Scientist: The target is a DNA-binding protein from Bacteroidota, possibly a single domain of it.

Target sequence: MGKETICVIDRSDLVSMLSELYEGRFDGREVDSHTATQILGISKSTLDRWIDRNLIRVSNAGEKRVERKFDLAYLFSLDVRQIKQQYRMLNK

Starting minibinder: MSKVKRIIEKIKNFFKEVMKLGEFEIKVLKPVKVGEKTHIPFVAVAKDGKILGRLTLIIEDPIKSEEELEEVKQEAIKVVMGAMLIAKEEQ

Predicted complex (target, then binder):
């Protein structure tokens, strides 16, 4: 069956863990689109649509023959719920 | 060691063990209410669809709305993915 792990936490633990993980660990790091979708919890098509509407910034924008890269710290700073609301407003 | 650091290490160790089994993607499954607690399951899935591991975050605080649940789910995804990325760098 493979590895199984269970963590019991409360809501404040989640907030504290985000703070602990963010403390300068992700500065200067970039990730590809696949990893970005996993971090944001969205599909690749959703990511593409949000980029097309300028709701998410690509760190190496402009080059057609270069894979898109995303600033890791930037991705962690995003409020996915707010972006979903912004996208809906733009498409009304 | 604080509770928060202990939990982060536990998640990192999960990923270190799964990485020994092969390449994988992390997928979050639909959260499940069990009593007043909420289970947020993650699965590590290999290219051939085999499940290499399961990681479950059990949130003790009652979650009272679908909006709150989605917020908690997004926070959980970021924690798990952040820990995974650090585990990969540590090898």
């Amino acid at each position: 069956m493979g590895k199984e792990t269970i963590c019991v936490i409360d809501r404040s633990d989640l907030v504290s863990m985000l703070s602990e993980l963010y403390e300068g660990r992700f500065d200067g790091r970039e990730v590809d689109s696949h990893t970005a979708t996993q971090i944001l919890g969205i599909s690749k098509s959703t990511l593409d649509r949000w980029i097309d509407r300028n709701l998410i910034r690509v760190s190496n924008a402009g080059e057609k023959r270069v894979e898109r890269k995303f600033d890791l710290a930037y991705l962690f700073s995003l409020d996915v719920r707010q972006i979903k609301q912004q996208y809906r407003m733009l498409n009304k | 060691m604080s509770k928060v650091k202990r939990i982060i290490e536990k998640i990192k160790n999960f990923f270190k063990e799964v990485m020994k089994l092969g390449e994988f993607e992390i997928k979050v499954l639909k959260p499940v209410k069990v009593g007043e607690k909420t289970h947020i399951p993650f699965v590590a899935v290999a290219k051939d669809g085999k499940i290499l591991g399961r990681l479950t975050l059990i949130i003790e605080d009652p979650i009272k709305s679908e909006e709150e649940l989605e917020e908690v789910k997004q926070e959980a995804i970021k924690v798990v993915m952040g820990a995974m990325l650090i585990a990969k760098e540590e090898q």

All structures and binding effects here are computed estimates, and none has been tested experimentally.

What does K3F+I59F do to the binder?

Colleague: Predicted stability is essentially unchanged, so the parent sequence stays. In the binder's first helix, F3 gives up a salt bridge to target D13 but touches I9. On its fourth strand, F59 extends beyond target I9 to D10, R11 and L14. The added surface may offset the lost charge pair.

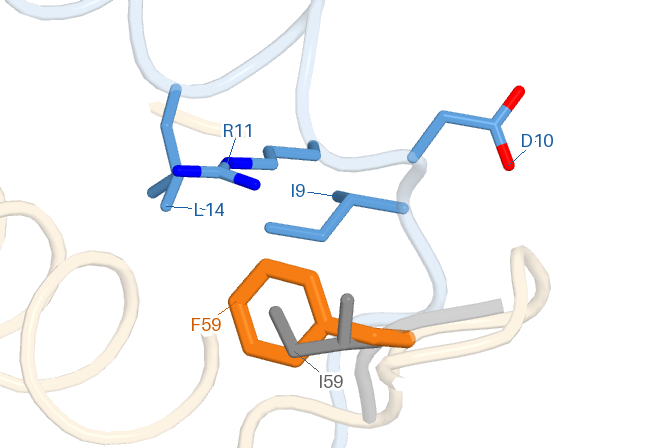
I59F beside target I9, D10, R11 and L14, with the old side chain gray, the new one orange and target residues blue. Throughout, dashed lines are the polar contacts of just the one model drawn; the text follows the consensus of the predictions, so the two can differ.

Scientist: What about Q74H, in the second helix?

Colleague: It is predicted to stabilize the complex, and this mutant becomes the parent sequence. Glutamine rests against target V80. Histidine keeps that contact, reaches G41 and hydrogen-bonds to the backbone of L40. Its ring probably suits the site by combining a flat packing surface with a polar nitrogen.

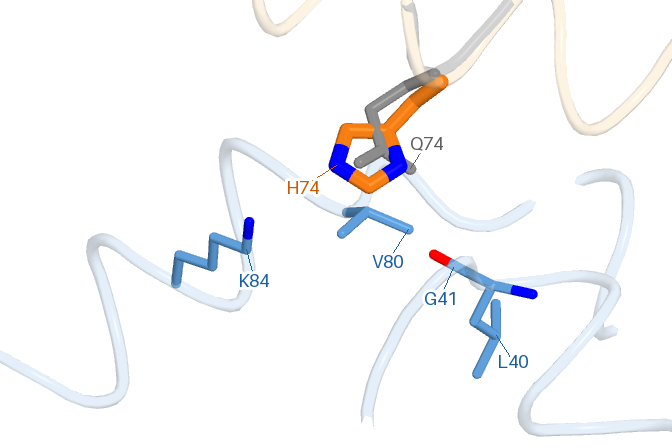
Q74H with target L40, G41, V80 and K84.

Scientist: How does I26L+T56A+E75F fare?

Colleague: This mutant is expected to be a weaker binder and is set aside. On the binder's first strand, position 26 loses its backbone hydrogen bond to target Q38. In the second helix, F75 trades a salt bridge with target R11 and contact with L18 for contact with V15. A56 retains the strand's backbone pairing with target T5 and C7, so the other mutations are likelier causes.

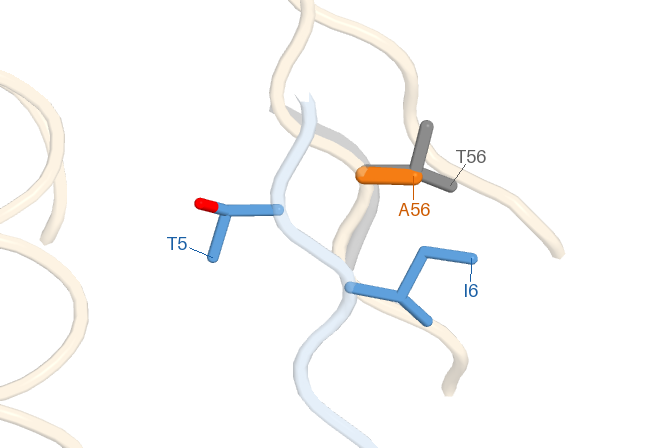
T56A with target T5 and I6.

Scientist: And E17F+E75K?

Colleague: The predicted effect is neutral, and neither is kept. In the first helix, F17 touches target K3 as glutamate does. K75 loses the R11 salt bridge but lies against target V15 and L18. Meanwhile binder D61 pairs with R11, which may compensate for the charge reversal.

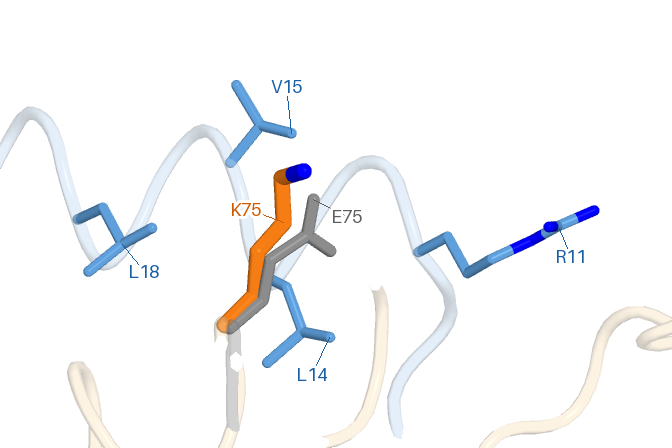
E75K with target R11, L14, V15 and L18.

Scientist: What happens with E25D+M81V?

Colleague: A stronger binder is expected, and both mutations enter the parent sequence. On the first strand, D25 keeps the hydrogen bond to target H34 with less packing. In the second helix, V81 meets target Q38 and I39, as methionine does. Shorter side chains may hold these contacts with less flexibility to lose, but the contacts don't clearly explain the gain, and neither mutation can be credited separately.

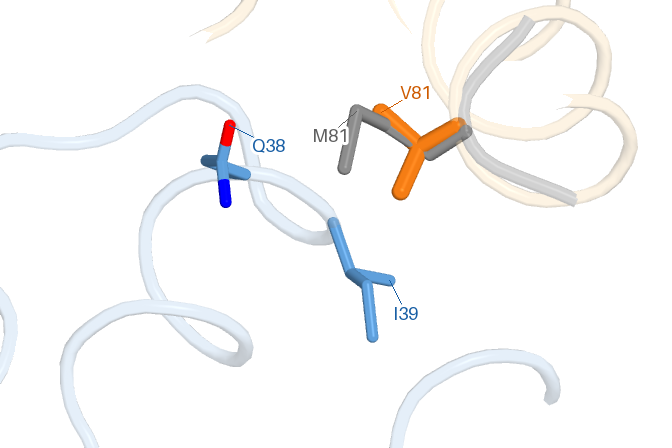
M81V with target Q38 and I39.

Scientist: Does V4P change anything?

Colleague: No real shift in stability is predicted, so it isn't adopted. Proline sits against target S16 and M17 just as valine does. Position 4 lies at the start of the first helix, where proline's missing amide hydrogen generally costs little.

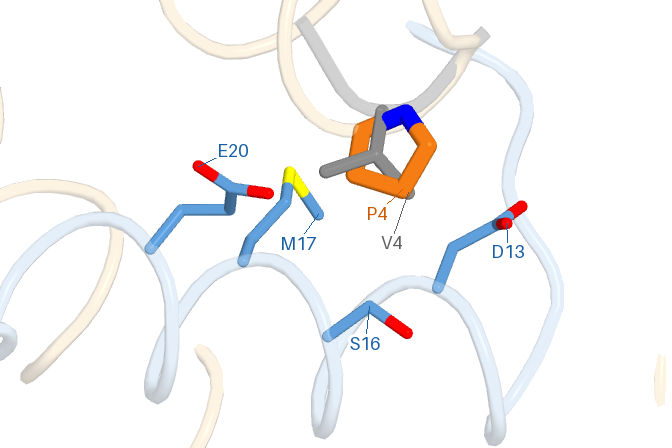
V4P with target D13, S16, M17 and E20.

Scientist: What about V4Q+I59N+V72A?

Colleague: Binding is expected to stay about the same, and the parent sequence stands. Q4 adds a hydrogen bond to target D13. N59 leaves the hydrophobic I9 and L14 of the target for D10 and R11, bonding to the R11 backbone. A72, in the second helix, still touches R11. Polar gains may balance the lost hydrophobic contact.

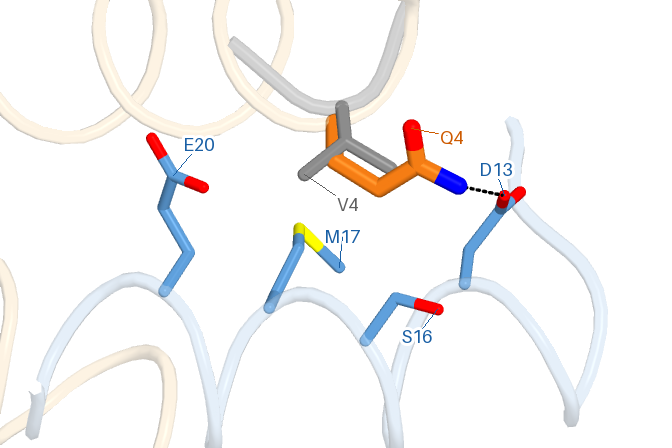
V4Q with target D13, S16, M17 and E20.

Scientist: How does I59L+E75L compare?

Colleague: It is predicted neither to stabilize nor to destabilize the complex, and is left behind. L59 keeps target I9 and exchanges L14 for D10. L75 loses the R11 salt bridge and only grazes target L14 and L18. That bridge seems dispensable here, perhaps because other acidic binder residues lie nearby.

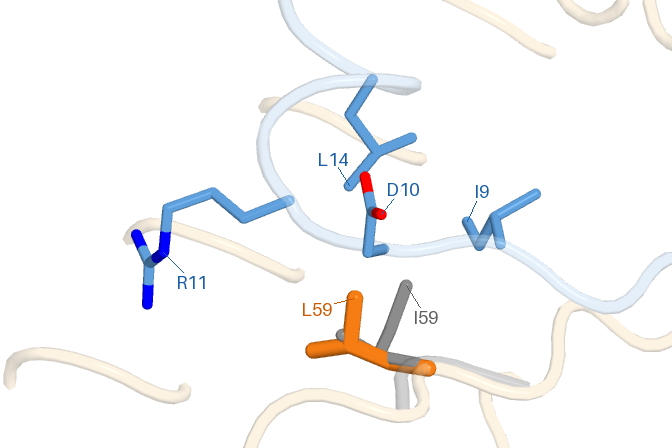
I59L with target I9, D10, R11 and L14.

Scientist: And I11V+R54I?

Colleague: Expected binding is comparable, so neither carries forward. Position 11, in the first helix, only brushes target C7 with either residue. Position 54, on the fourth strand, pairs with target K3 and T5 through backbone hydrogen bonds, which isoleucine makes as readily as arginine.

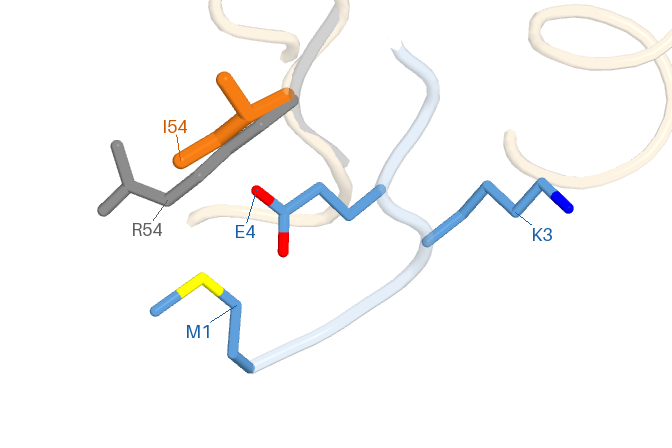
R54I with target M1, K3 and E4.

Scientist: What does L52V+M84I do?

Colleague: It leaves predicted stability much as it is, and the parent sequence remains. V52 preserves the fourth strand's backbone bond with target K3. In the second helix, M84 has only a marginal contact with target Q38, and isoleucine has no consistent one. Neither side chain seems to contribute much.

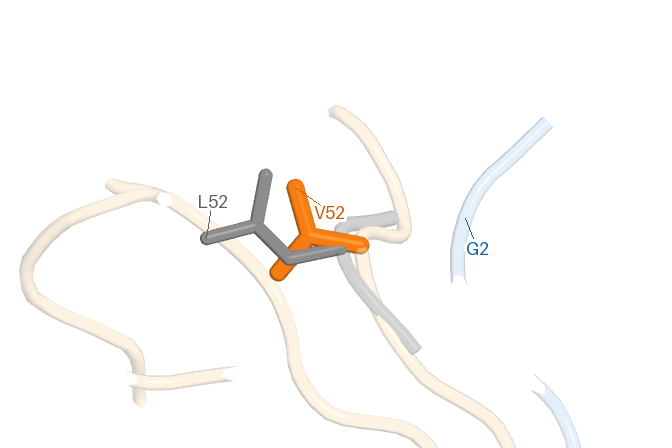
L52V with target G2.

Scientist: What about V72L?

Colleague: This mutant is expected to bind about as well as the parent sequence and isn't retained. Leucine keeps valine's contact with target R11 and reaches L14, but binder E75 loses touch with target L18. The extra bulk may simply redistribute the packing.

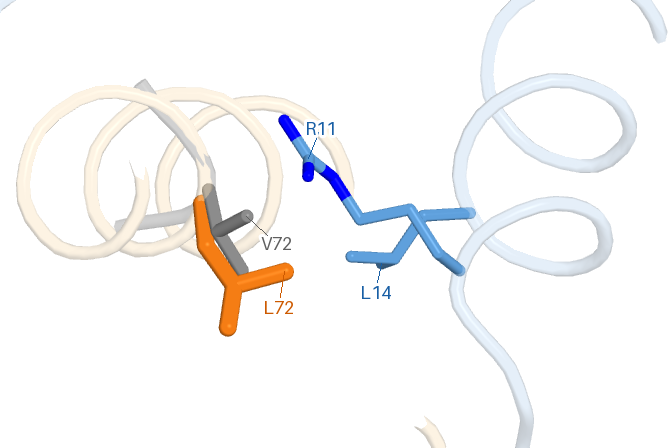
V72L with target R11 and L14.

Scientist: How does K3M+D25G turn out?

Colleague: The prediction is again little change, with neither mutation kept. M3 loses the salt bridge to target D13 and finds no lasting partner. G25 loses the hydrogen bond to target H34, although binder I26 gains packing against Q38. Both polar links appear expendable, possibly because such bonds compete with water.

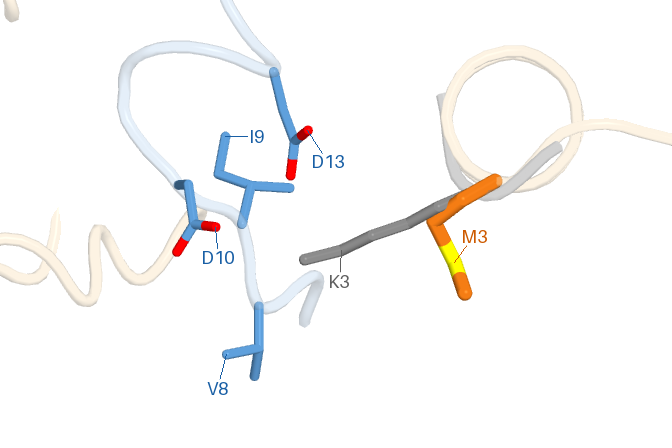
K3M with target V8, I9, D10 and D13.

Scientist: And K78W, in the second helix?

Colleague: It is predicted to destabilize the complex severely and is rejected. Lysine lies along target L18 and F76 and hydrogen-bonds to the backbone of F76 and L78. Tryptophan touches target Y22, I39, L72, L75 and F76, and its backbone bonds to Y22, but lysine's hydrogen bonds disappear. So does the bond from binder I26 to target Q38. The site seems to need a slender chain with a polar tip, and a bulky ring may shift the whole fit.

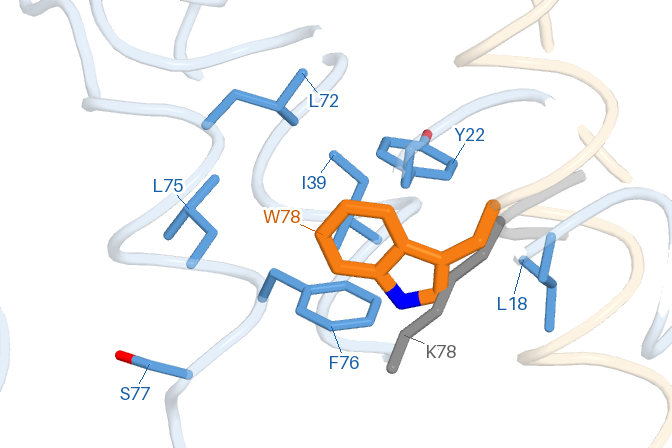
K78W with target L18, Y22, I39, L72, L75, F76 and S77.

Scientist: What comes of V79R+L85F?

Colleague: Weaker binding is expected, so the parent sequence stays. Both sit in the second helix. V79 nestles among target L14, M17 and L18; arginine adds L21 and a bond to the L14 backbone, but puts a charge in a hydrophobic patch. F85 adds target I39 to leucine's contacts with T35 and L72. Binder E71 and E75 also lose their salt bridges to R11. Burying the charge is a plausible cause, though F85 could contribute.

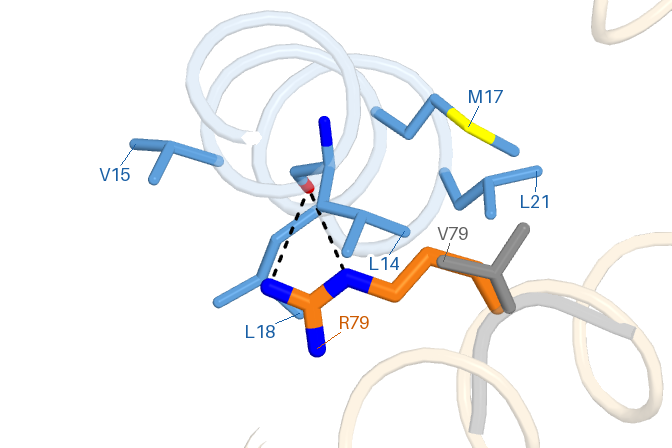
V79R with target L14, V15, M17, L18 and L21.

Scientist: What about K3Q+E17I?

Colleague: Predicted stability holds level, and the pair isn't taken forward. Q3 replaces the salt bridge to target D13 with a hydrogen bond, while I17 maintains contact with target K3. As before, neither binder position appears to require its charge.

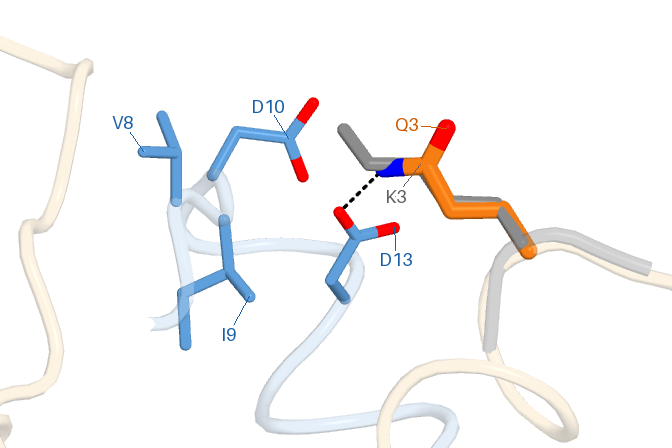
K3Q with target V8, I9, D10 and D13.

Scientist: How does I8L+I26L+H74Q fare?

Colleague: The combination is predicted to destabilize the complex and is dropped. In the first helix, L8 keeps isoleucine's contacts with target M17, E20 and L21. L26 again loses the backbone bond to target Q38. Q74 forfeits histidine's hydrogen bonds to target L40 and K84, undoing an earlier gain. Those losses probably matter, though their shares can't be separated.

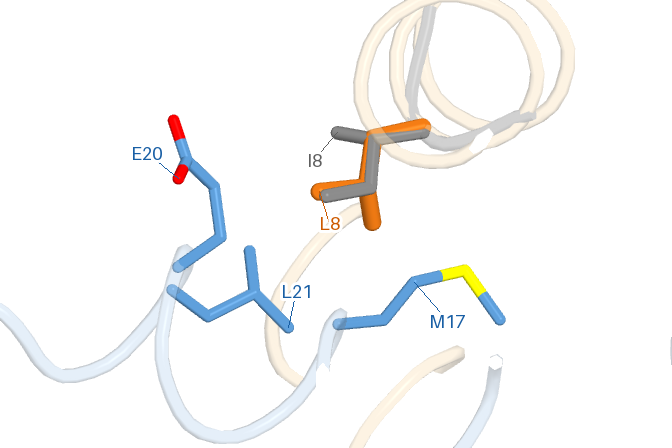
I8L with target M17, E20 and L21.

Scientist: And V4P+K5Q+I7V, all in the first helix?

Colleague: This mutant is expected to be a stronger binder and becomes the parent sequence. P4 adds contact with target D13, Q5 moves from E20 to L21, and V7 keeps C7, I9 and M17. Target Y22 now meets binder I8 and hydrogen-bonds to the backbone at binder V79 and A83. A subtle reseating of the helix may be responsible. Since V4P alone is neutral, the gain seems to need one or both of its companions.

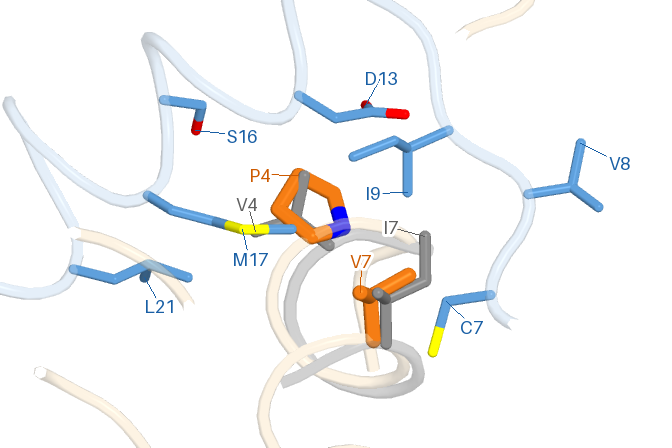
I7V and V4P with target C7, V8, I9, D13, S16, M17 and L21.

Scientist: What does Q5F+K10E+L55H do?

Colleague: A much weaker binder is expected, and it is discarded. F5 leaves target L21 for E20. In the same helix, E10 loses lysine's contact with target T5 and its hydrogen bond to the I6 backbone, plausibly because a carboxylate cannot donate to a carbonyl. On the fourth strand, H55 bonds to target T5 and touches I6 and C7, but brings a polar ring where leucine was. Any of these could contribute.

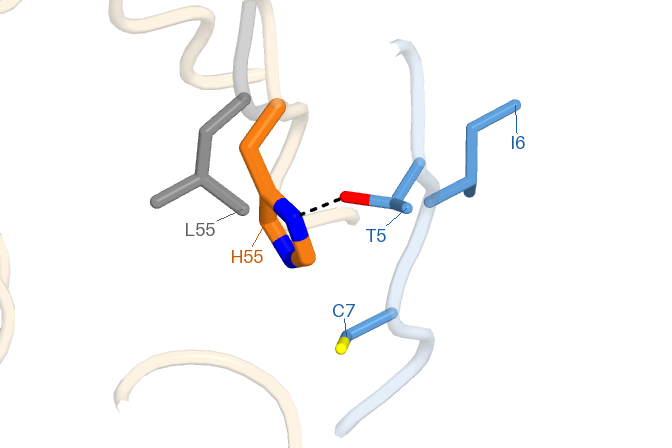
L55H with target T5, I6 and C7.

Scientist: What about I26L+E75L?

Colleague: It is predicted to destabilize the complex, so the parent sequence is retained. L75 loses the R11 salt bridge and most contact with target L14 and L18, and L26 loses the backbone bond to Q38. E75L is tolerated alongside I59L in an earlier parent sequence, whereas every mutant containing I26L is predicted to bind more weakly. That points to I26L, though it never appears alone.

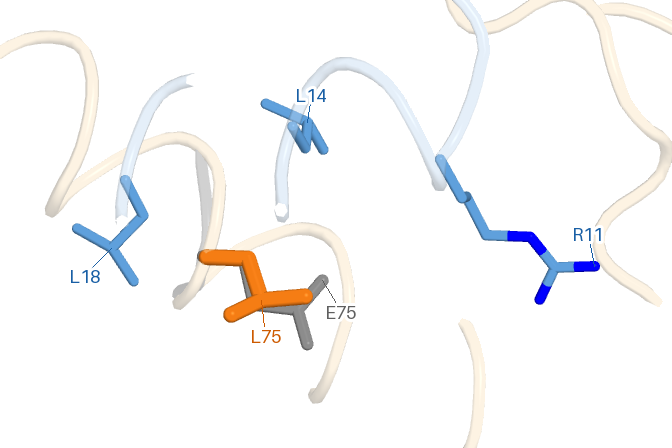
E75L with target R11, L14 and L18.

Scientist: Which design comes out best overall?

Colleague: The one carrying V4P+K5Q+I7V+E25D+Q74H+M81V. It is expected to be a far stronger binder than the starting design, and its modeled interface is confident.

Final sequence: MSKPQRVIEKIKNFFKEVMKLGEFDIKVLKPVKVGEKTHIPFVAVAKDGKILGRLTLIIEDPIKSEEELEEVKHEAIKVVVGAMLIAKEEQ

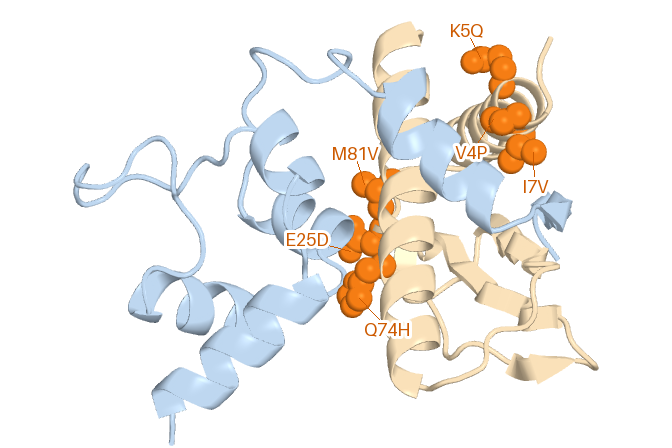
The final complex, with the target pale blue, the binder pale orange and side chains that differ from the start as orange spheres.

Scientist: What does this target want from a binder?

Colleague: The predictions favor a strand, binder residues 52 to 58 and the following E60, that pairs backbone to backbone with target K3 through I9. Side chains at 52, 54 and probably 56 can vary. Beside it, they favor compact hydrophobic residues: P4, V7, I8 and V79 over the target patch of I9, L14, M17, L18 and L21, and V81 against Q38 and I39.

The favored polar contacts reach the target's backbone: binder H74 to L40, K78 to F76 and L78, and probably K10 to I6. Isoleucine at 26 appears to support the bond to target Q38. Acidic residues surround target R11, but the salt bridge from binder E75 seems negotiable, as does that from binder K3 to target D13.

Above all, the predictions argue against tryptophan at binder position 78. With less certainty, because these mutations come in groups, they also disfavor leucine at 26, V79R+L85F and Q5F+K10E+L55H. Touching more of the target does not by itself improve predicted binding.